# A nanobody against maleate isomerase

The target was maleate isomerase from Actinomycetes.

Target sequence: MNRGRVGVIVAPPNPSAEPELTRLLGSRADMHVARFPVRPGLSHADRLEGYNAALYAMTDAFGGLRLNAMVMACSEPRYLLGPDEDREQCADLSEATGVPFASSTLATREALDHARVSDIVLVSPYQPWVTELAERFWKSAGINVTQVVQVRAEHGYSSYAVTPAELISQVELAEPPGDAVLLFTGTGMATLPVLARLTRGNDRTLLTSNLCTAWWALSRATGGHVTLSRVPHRRHTQEQEPRRHTA

Starting nanobody, numbered sequentially along the chain: QVQLVETGGGLVQAGGSLRLSCVASGGTFRIYNIGWFRQAPGKERDFVAGILMKDGFGYYQDSVKGRFTISRDNAKNTVYLQMNSLKPEDTAVYYCKAGPSSLLRRRRFDDVWGRGTLVTVSS

Modelled complex:
């Protein structure tokens, strides 16, 4: 058995990143998880800043485990940095550890570039002020945000509590174009159940933070090229890349 | 080492205005963002507003959006919080904080907080 190892760093309350990344990595790579420390009494903004500041220490949490890739399975904290600072910190972490490192936002930026996507509908479960930072982030990264769809759980804005049914109904109500590329931002949403439903009978492409993170990680863990298998290619013909080595 | 000093607090009538200043000094590193936080008696410290120093983009907690404006003067290393239409619920000690992104270089992760300035809004 010749499977690579992916280190995944998650926020303590995130209920979706681990289950979704487990499914997306499948038998192709092993996942090893470290969680940011719980810090009670912090405001939301302070907690997000704390995750960014703690990230160097978190890469040490894997000890002597040899990893092929490491990911921060978080989008929200990166919106406080901006796309250049996000990329700079990921590059610095890669150099410091000797292991390729990306945040979910950097993995998503690379997936958008790979798919030649320049226009998105941004689907955001966050409070309005965080959603403004997210929109700014993607625009600053050179991505045209043509529409913002804010989605809510039963009791307000919560990526951790919004359900697949609530995602489907609220995205459909927003009536995105039939050929739109939808970016579901945030690793905390359960997004895999909605992929087939929202692309049925149209030409839409759905990208999620967890899908893009898994794609990025598999590209490093399998030693081969990995196509975004859950994203229809609508823009132009591409040669099929080798997916991975078969034993 | 970066130090932050808040000024401009005081007593004001409901509906009035105050302008807080956060002056950054010391240190040899960039500050990527500065935020304002507040703590009312018996409450946890809460986010108010922040500014990204690269381009001056301000972001606000919903409860203050439209009433408060954050801005910067890079020549003076100062961030301002203009507080208009003040309400008794805005009574708190206000703190500024340098964001961790300015401190993210390798093993240096300490937040930098000011000591706070009291704002009291009387009814």

Every structure and binding outcome described here came from computational prediction rather than measurement.

## CDR3 and CDR2 against the target's helices

The first mutant carried L104M in the binder's CDR3, where Leu104 only grazed target Tyr56. Predicted binding was essentially unchanged, and the starting design remained the incumbent, the best so far. Met104 lay against target Gln89, but exchanging one nonpolar side chain for another apparently offered little beside this polar residue.

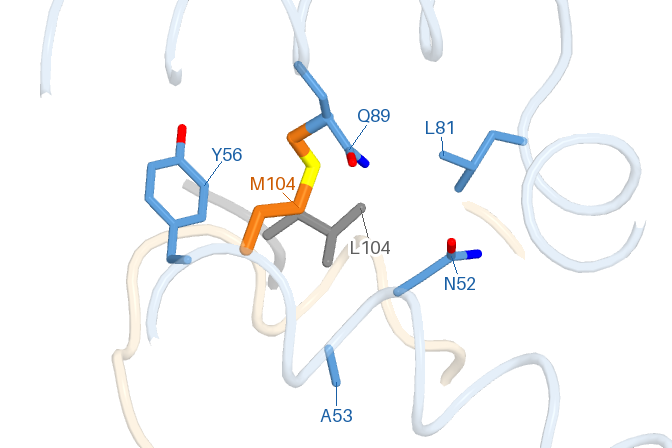
L104M near target Tyr56 and Gln89, with the old side chain in gray, the new one in orange and target residues in blue. Dashes in these pictures mark polar contacts in a single prediction; some don't hold up in repeat predictions, and the text doesn't count them.

In CDR2, K54N replaced a lysine that formed a salt bridge with target Asp84. The change was predicted to be severely damaging and was discarded. The mutant could not be placed reliably on the target. Asparagine is shorter than lysine and uncharged, so the result suggested that a positive charge reaching this acidic patch helped to anchor the binder.

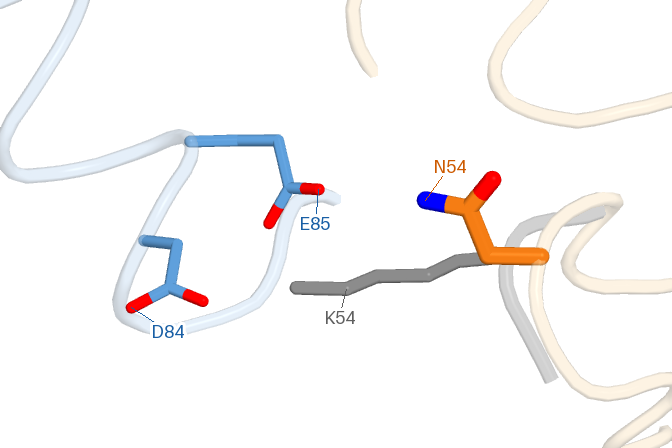
K54N laid onto the earlier design's pose, beside target Asp84 and Glu85.

L104R put an arginine in place of the binder leucine that brushed target Tyr56. Predicted binding improved, and this mutant became the incumbent. Arg104 packed against target Asp92 and formed a salt bridge with it. The backbone of binder Leu103 also gained a hydrogen bond to target Gln89, and binder Arg106 paired with target Asp60, although binder Leu52 lost its contact with target Arg136. Since methionine had made no difference, charge probably mattered more than a long, flexible side chain alone.

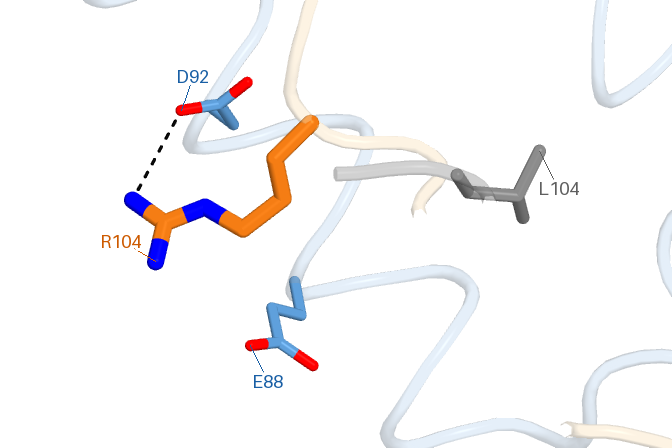
L104R near target Glu88 and Asp92, with the old binder laid onto the new pose.

The next mutant combined F57W and R104N. In the incumbent, Phe57 of CDR2 rested on target Leu133 and Arg136, while Arg104 paired with target Asp92. Together the changes reduced predicted binding, and neither was kept. Trp57 retained the old contacts and added target Glu132. Asn104 still touched Asp92 but made no salt bridge, and binder Leu103 lost its packing against target Asn52 and Leu81 and its hydrogen bond to Gln89. The missing charge was a plausible cause, but its effect could not be separated from that of the larger ring.

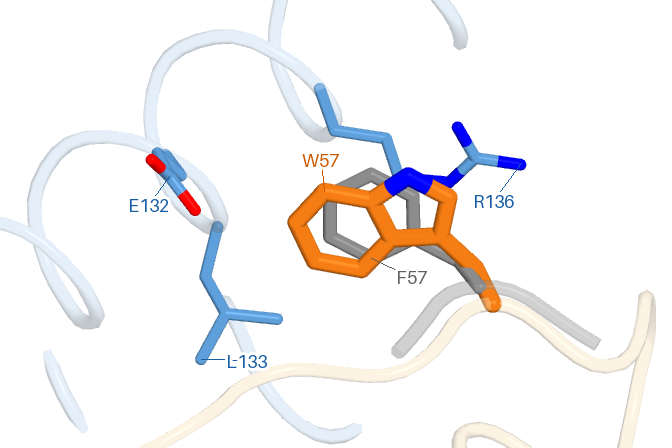
F57W beside target Glu132, Leu133 and Arg136.

## CDR1 and the first half of CDR3

Y32N shortened a CDR1 side chain whose ring lay against target Glu85. It was predicted to be tolerated, with no gain, so the incumbent stood. Asn32 made only faint contact with target Leu80 and Leu81. Binder Lys54 lost a salt bridge to Glu85, and binder Pro100 lost its packing against target Ala53. The aromatic ring therefore seemed dispensable.

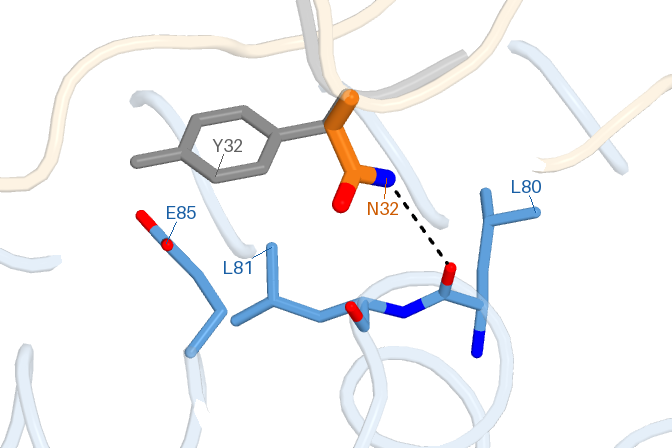
Y32N among target Leu80, Leu81 and Glu85.

G99A added a methyl group to a CDR3 glycine that scarcely touched target Glu49. Predicted binding was reduced, and glycine was retained. Ala99 made equally little contact, but the surrounding interface shifted. Binder Asn33 lost its hydrogen bond to Glu49, and binder Tyr32 and Leu52 came away from target Glu85 and Leu133, respectively. New CDR3 contacts with target Ala53 and Tyr56 evidently did not compensate. Glycine may have allowed a backbone shape or a close approach that alanine could not.

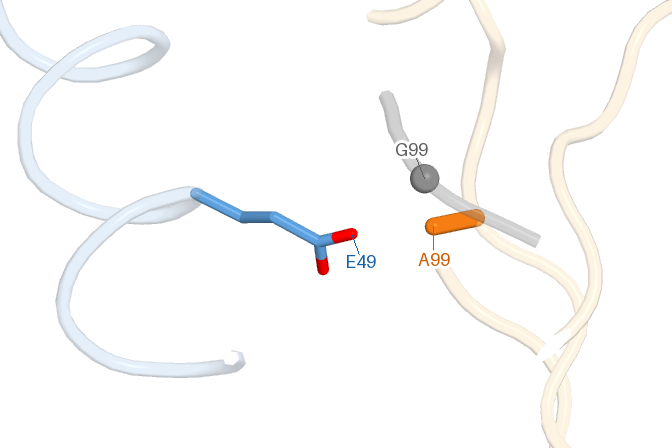
G99A next to target Glu49.

L103I altered a binder leucine that packed against target Asn52, Leu81 and Gln89 and hydrogen-bonded to Gln89 through its backbone. The change left predicted binding about the same and was not adopted. Ile103 preserved all these contacts, although binder Lys54 lost its salt bridge to target Glu85. The site appeared to accept either branching pattern.

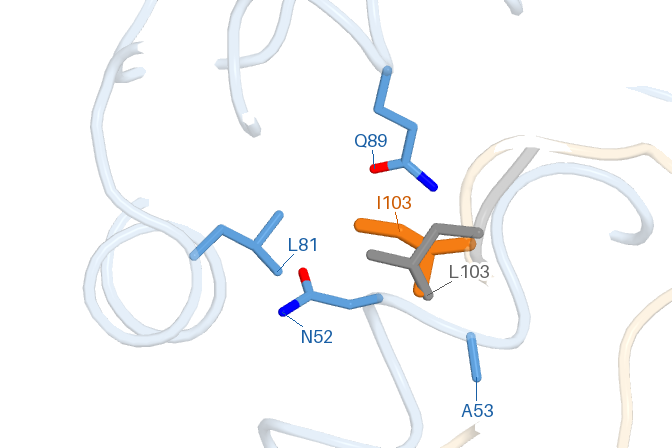
L103I among target Asn52, Ala53, Leu81 and Gln89.

With P100R, arginine replaced the CDR3 proline that sat against target Ala53. Predicted binding was greatly reduced, and the incumbent stayed. No dependable bound arrangement emerged, so there were no new contacts to interpret. Proline may have held the loop in shape, or a long, charged side chain may have been too bulky so close to the target helix.

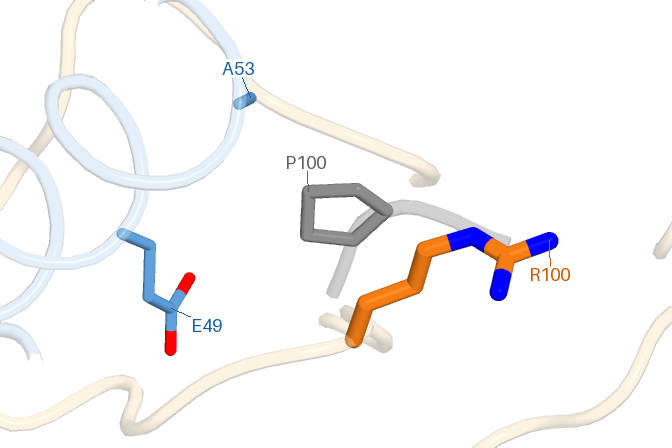
P100R laid onto the earlier design's pose, near target Glu49 and Ala53.

L103Y and R105I were made together. Binder Leu103 contacted target Asn52, Leu81 and Gln89, whereas binder Arg105 merely skimmed target Tyr56. The pair was predicted to be tolerated but did not displace the incumbent. Tyr103 kept the packing and extended it to target Ala53, without the backbone hydrogen bond to Gln89, and Ile105 remained at the margin of Tyr56. Other contacts were both gained and lost. There seemed to be room for a ring at binder position 103, though the two changes could have offset each other.

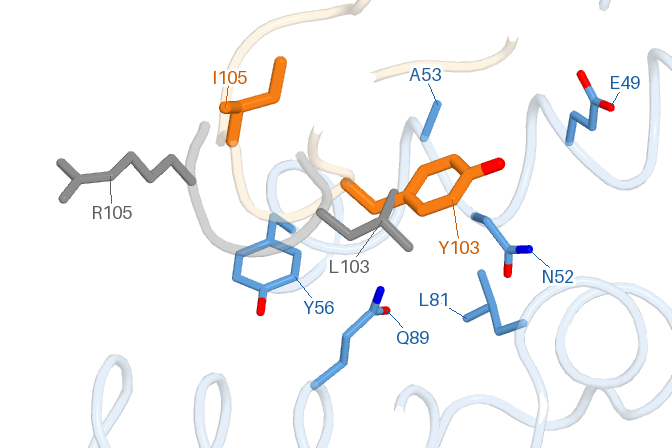
L103Y and R105I near target Asn52, Ala53, Tyr56, Leu81 and Gln89.

## The far end of CDR3

D111E lengthened a binder aspartate that lay near two like charges, target Asp46 and Glu49. This change was predicted to be advantageous and joined L104R in the incumbent. Glu111 formed a salt bridge with target Arg39 and was no longer close to Glu49, although it remained near Asp46. The extra methylene probably let the same charge reach a complementary partner while escaping some repulsion.

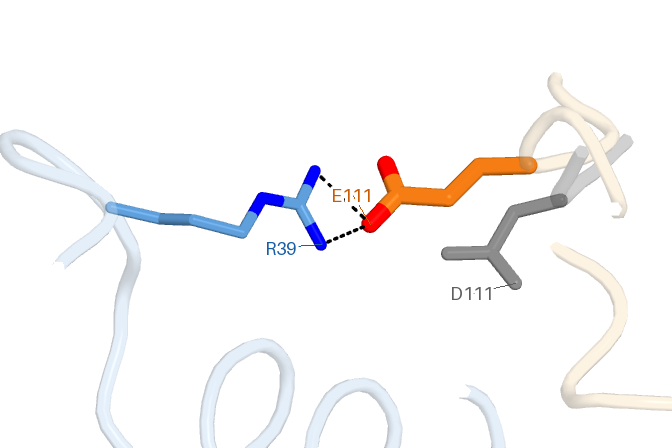
D111E beside target Arg39.

F109Y added a hydroxyl to binder Phe109, which had no persistent contact with the target in the incumbent. Predicted binding was effectively unchanged, so phenylalanine stayed. Tyr109 just reached target Arg39, presumably too lightly to matter.

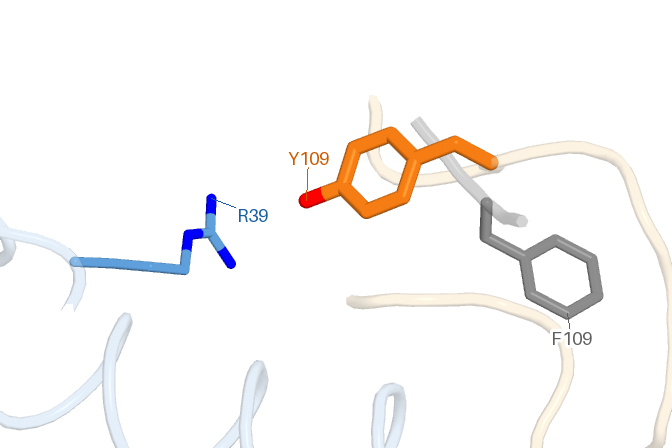
F109Y near target Arg39.

F109Y was then paired with R108E, a charge reversal at the adjacent binder position. Neither original residue touched the target consistently. The combination was predicted to be tolerated, without benefit, and was set aside. Glu108 found no steady partner, while Tyr109 now packed against target Arg39, Gly50, Ala53 and Ala54. The contacts did not explain why this broader packing brought no gain.

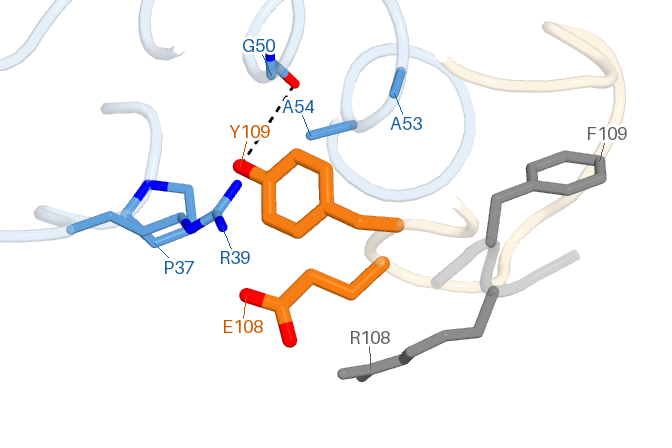
F109Y and R108E with target Pro37, Arg39, Gly50, Ala53 and Ala54.

## The loops around target Glu49 and Leu81

In CDR1, N33H replaced an asparagine that hydrogen-bonded to target Glu49. The change was predicted to be damaging and was dropped. His33 nevertheless kept the hydrogen bond and also packed against Glu49, and the backbone of binder Leu103 gained a hydrogen bond to target Tyr56. These contacts did not account for the decline, although the larger ring may have fitted less comfortably than the amide.

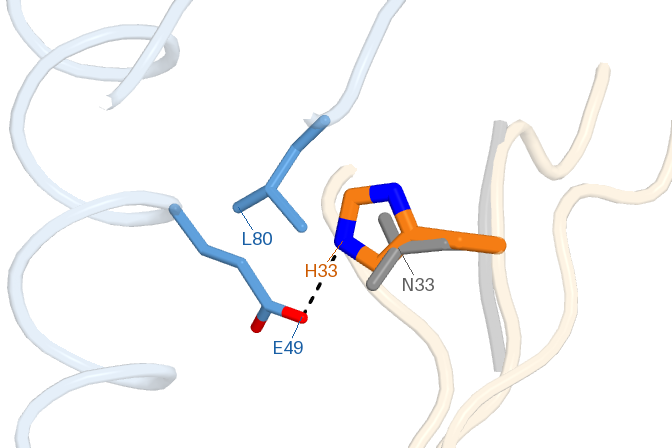
N33H near target Glu49 and Leu80.

L103I was tried again, now alongside Glu111, in an incumbent whose Leu103 packed against target Asn52, Leu81 and Gln89. Once more predicted binding was about unchanged, and leucine was kept. This time Ile103 had no lasting target contact, while Arg45 in the binder's framework gained a salt bridge to target Asp46. Either the lost packing contributed little or the new ion pair made up for it.

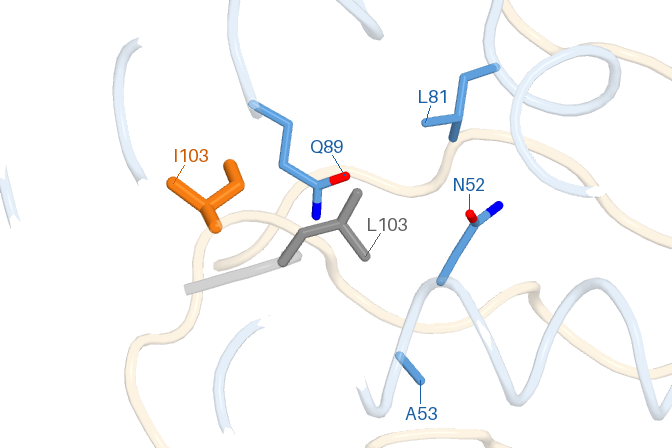
L103I with target Asn52, Ala53, Leu81 and Gln89.

Another mutant brought Y32N and R108E together. Binder Tyr32 now rested on target Leu81 and Glu85, and binder Arg108 still lacked a steady partner. Predicted binding was improved, and both changes were kept. Asn32 hydrogen-bonded to the backbone of target Leu80 and packed against Leu81. Binder Ser102 settled against target Asn52 and Ala53 and made a backbone hydrogen bond to Gln89. Meanwhile, binder Leu103 left Asn52 and Gln89, and binder Arg106 lost its salt bridge to target Asp60.

The smaller residue at position 32 and the altered CDR3 charge may have let the loops reseat together. Each change had appeared earlier without benefit in a different sequence context, so neither could be credited alone.

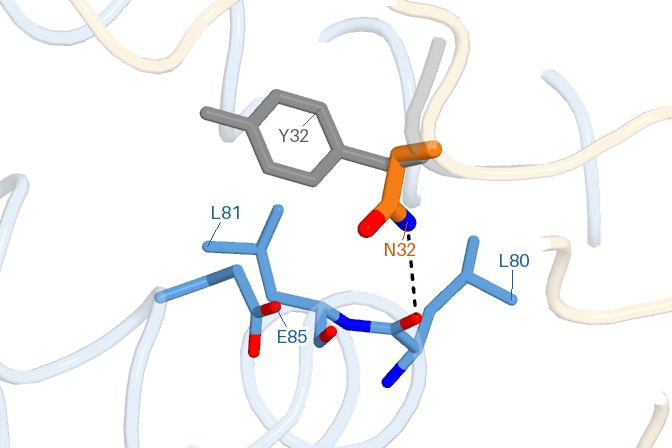
Y32N beside target Leu80, Leu81 and Glu85.

## The interface as a whole

The best design carried Y32N, L104R, R108E and D111E. Its predicted binding was greatly improved over that of the starting nanobody, and its interface was modelled with confidence.

Final sequence: QVQLVETGGGLVQAGGSLRLSCVASGGTFRINNIGWFRQAPGKERDFVAGILMKDGFGYYQDSVKGRFTISRDNAKNTVYLQMNSLKPEDTAVYYCKAGPSSLRRRREFDEVWGRGTLVTVSS

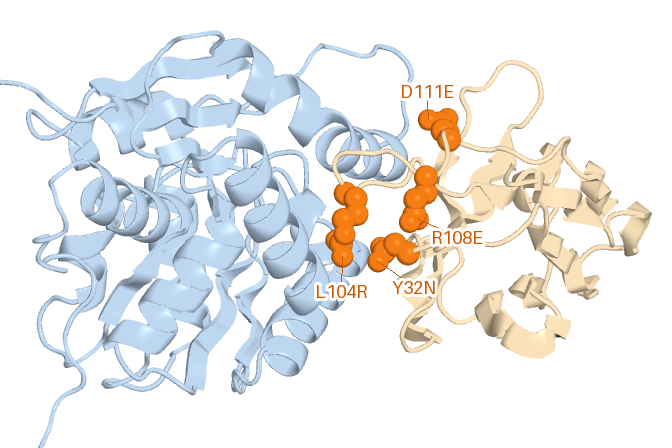
The final complex, with the target in pale blue, the binder in pale orange and the side chains that differ from the start as orange spheres.

The predictions favored long, positively charged side chains opposite the target's acidic helices. In the final model, binder Lys54 paired with target Asp84 and Glu85, binder Lys97 with target Asp46 and Glu49, and binder Arg105 with target Asp60, although Arg105 had earlier seemed replaceable. Arginine at binder position 104 and glutamate at 111 were each favored when introduced. Their salt bridges were not among the final contacts, however, so those particular pairings remained uncertain.

Aromatic and nonpolar residues supplied much of the modelled packing. Binder Leu52, Phe57 and Tyr59 gathered around target Leu133, beside a salt bridge from binder Asp55 to target Arg136. The binder's framework residues Phe37, Phe47 and Trp113 covered target Ala45, Asp46 and Trp129. None of these positions was changed on its own, so their importance was inferred from the structures.

Near target Glu49 and Ala53, the predictions favored compact binder residues: asparagine at 33, glycine at 99 and proline at 100. Asparagine at 32 was favored in company with glutamate at 108, while positions 103 and 109 accepted other bulky side chains without gain. The changes to avoid, according to the predictions, were removing the positive charge at binder position 54, combining F57W with R104N, and adding bulk at positions 33, 99 or 100.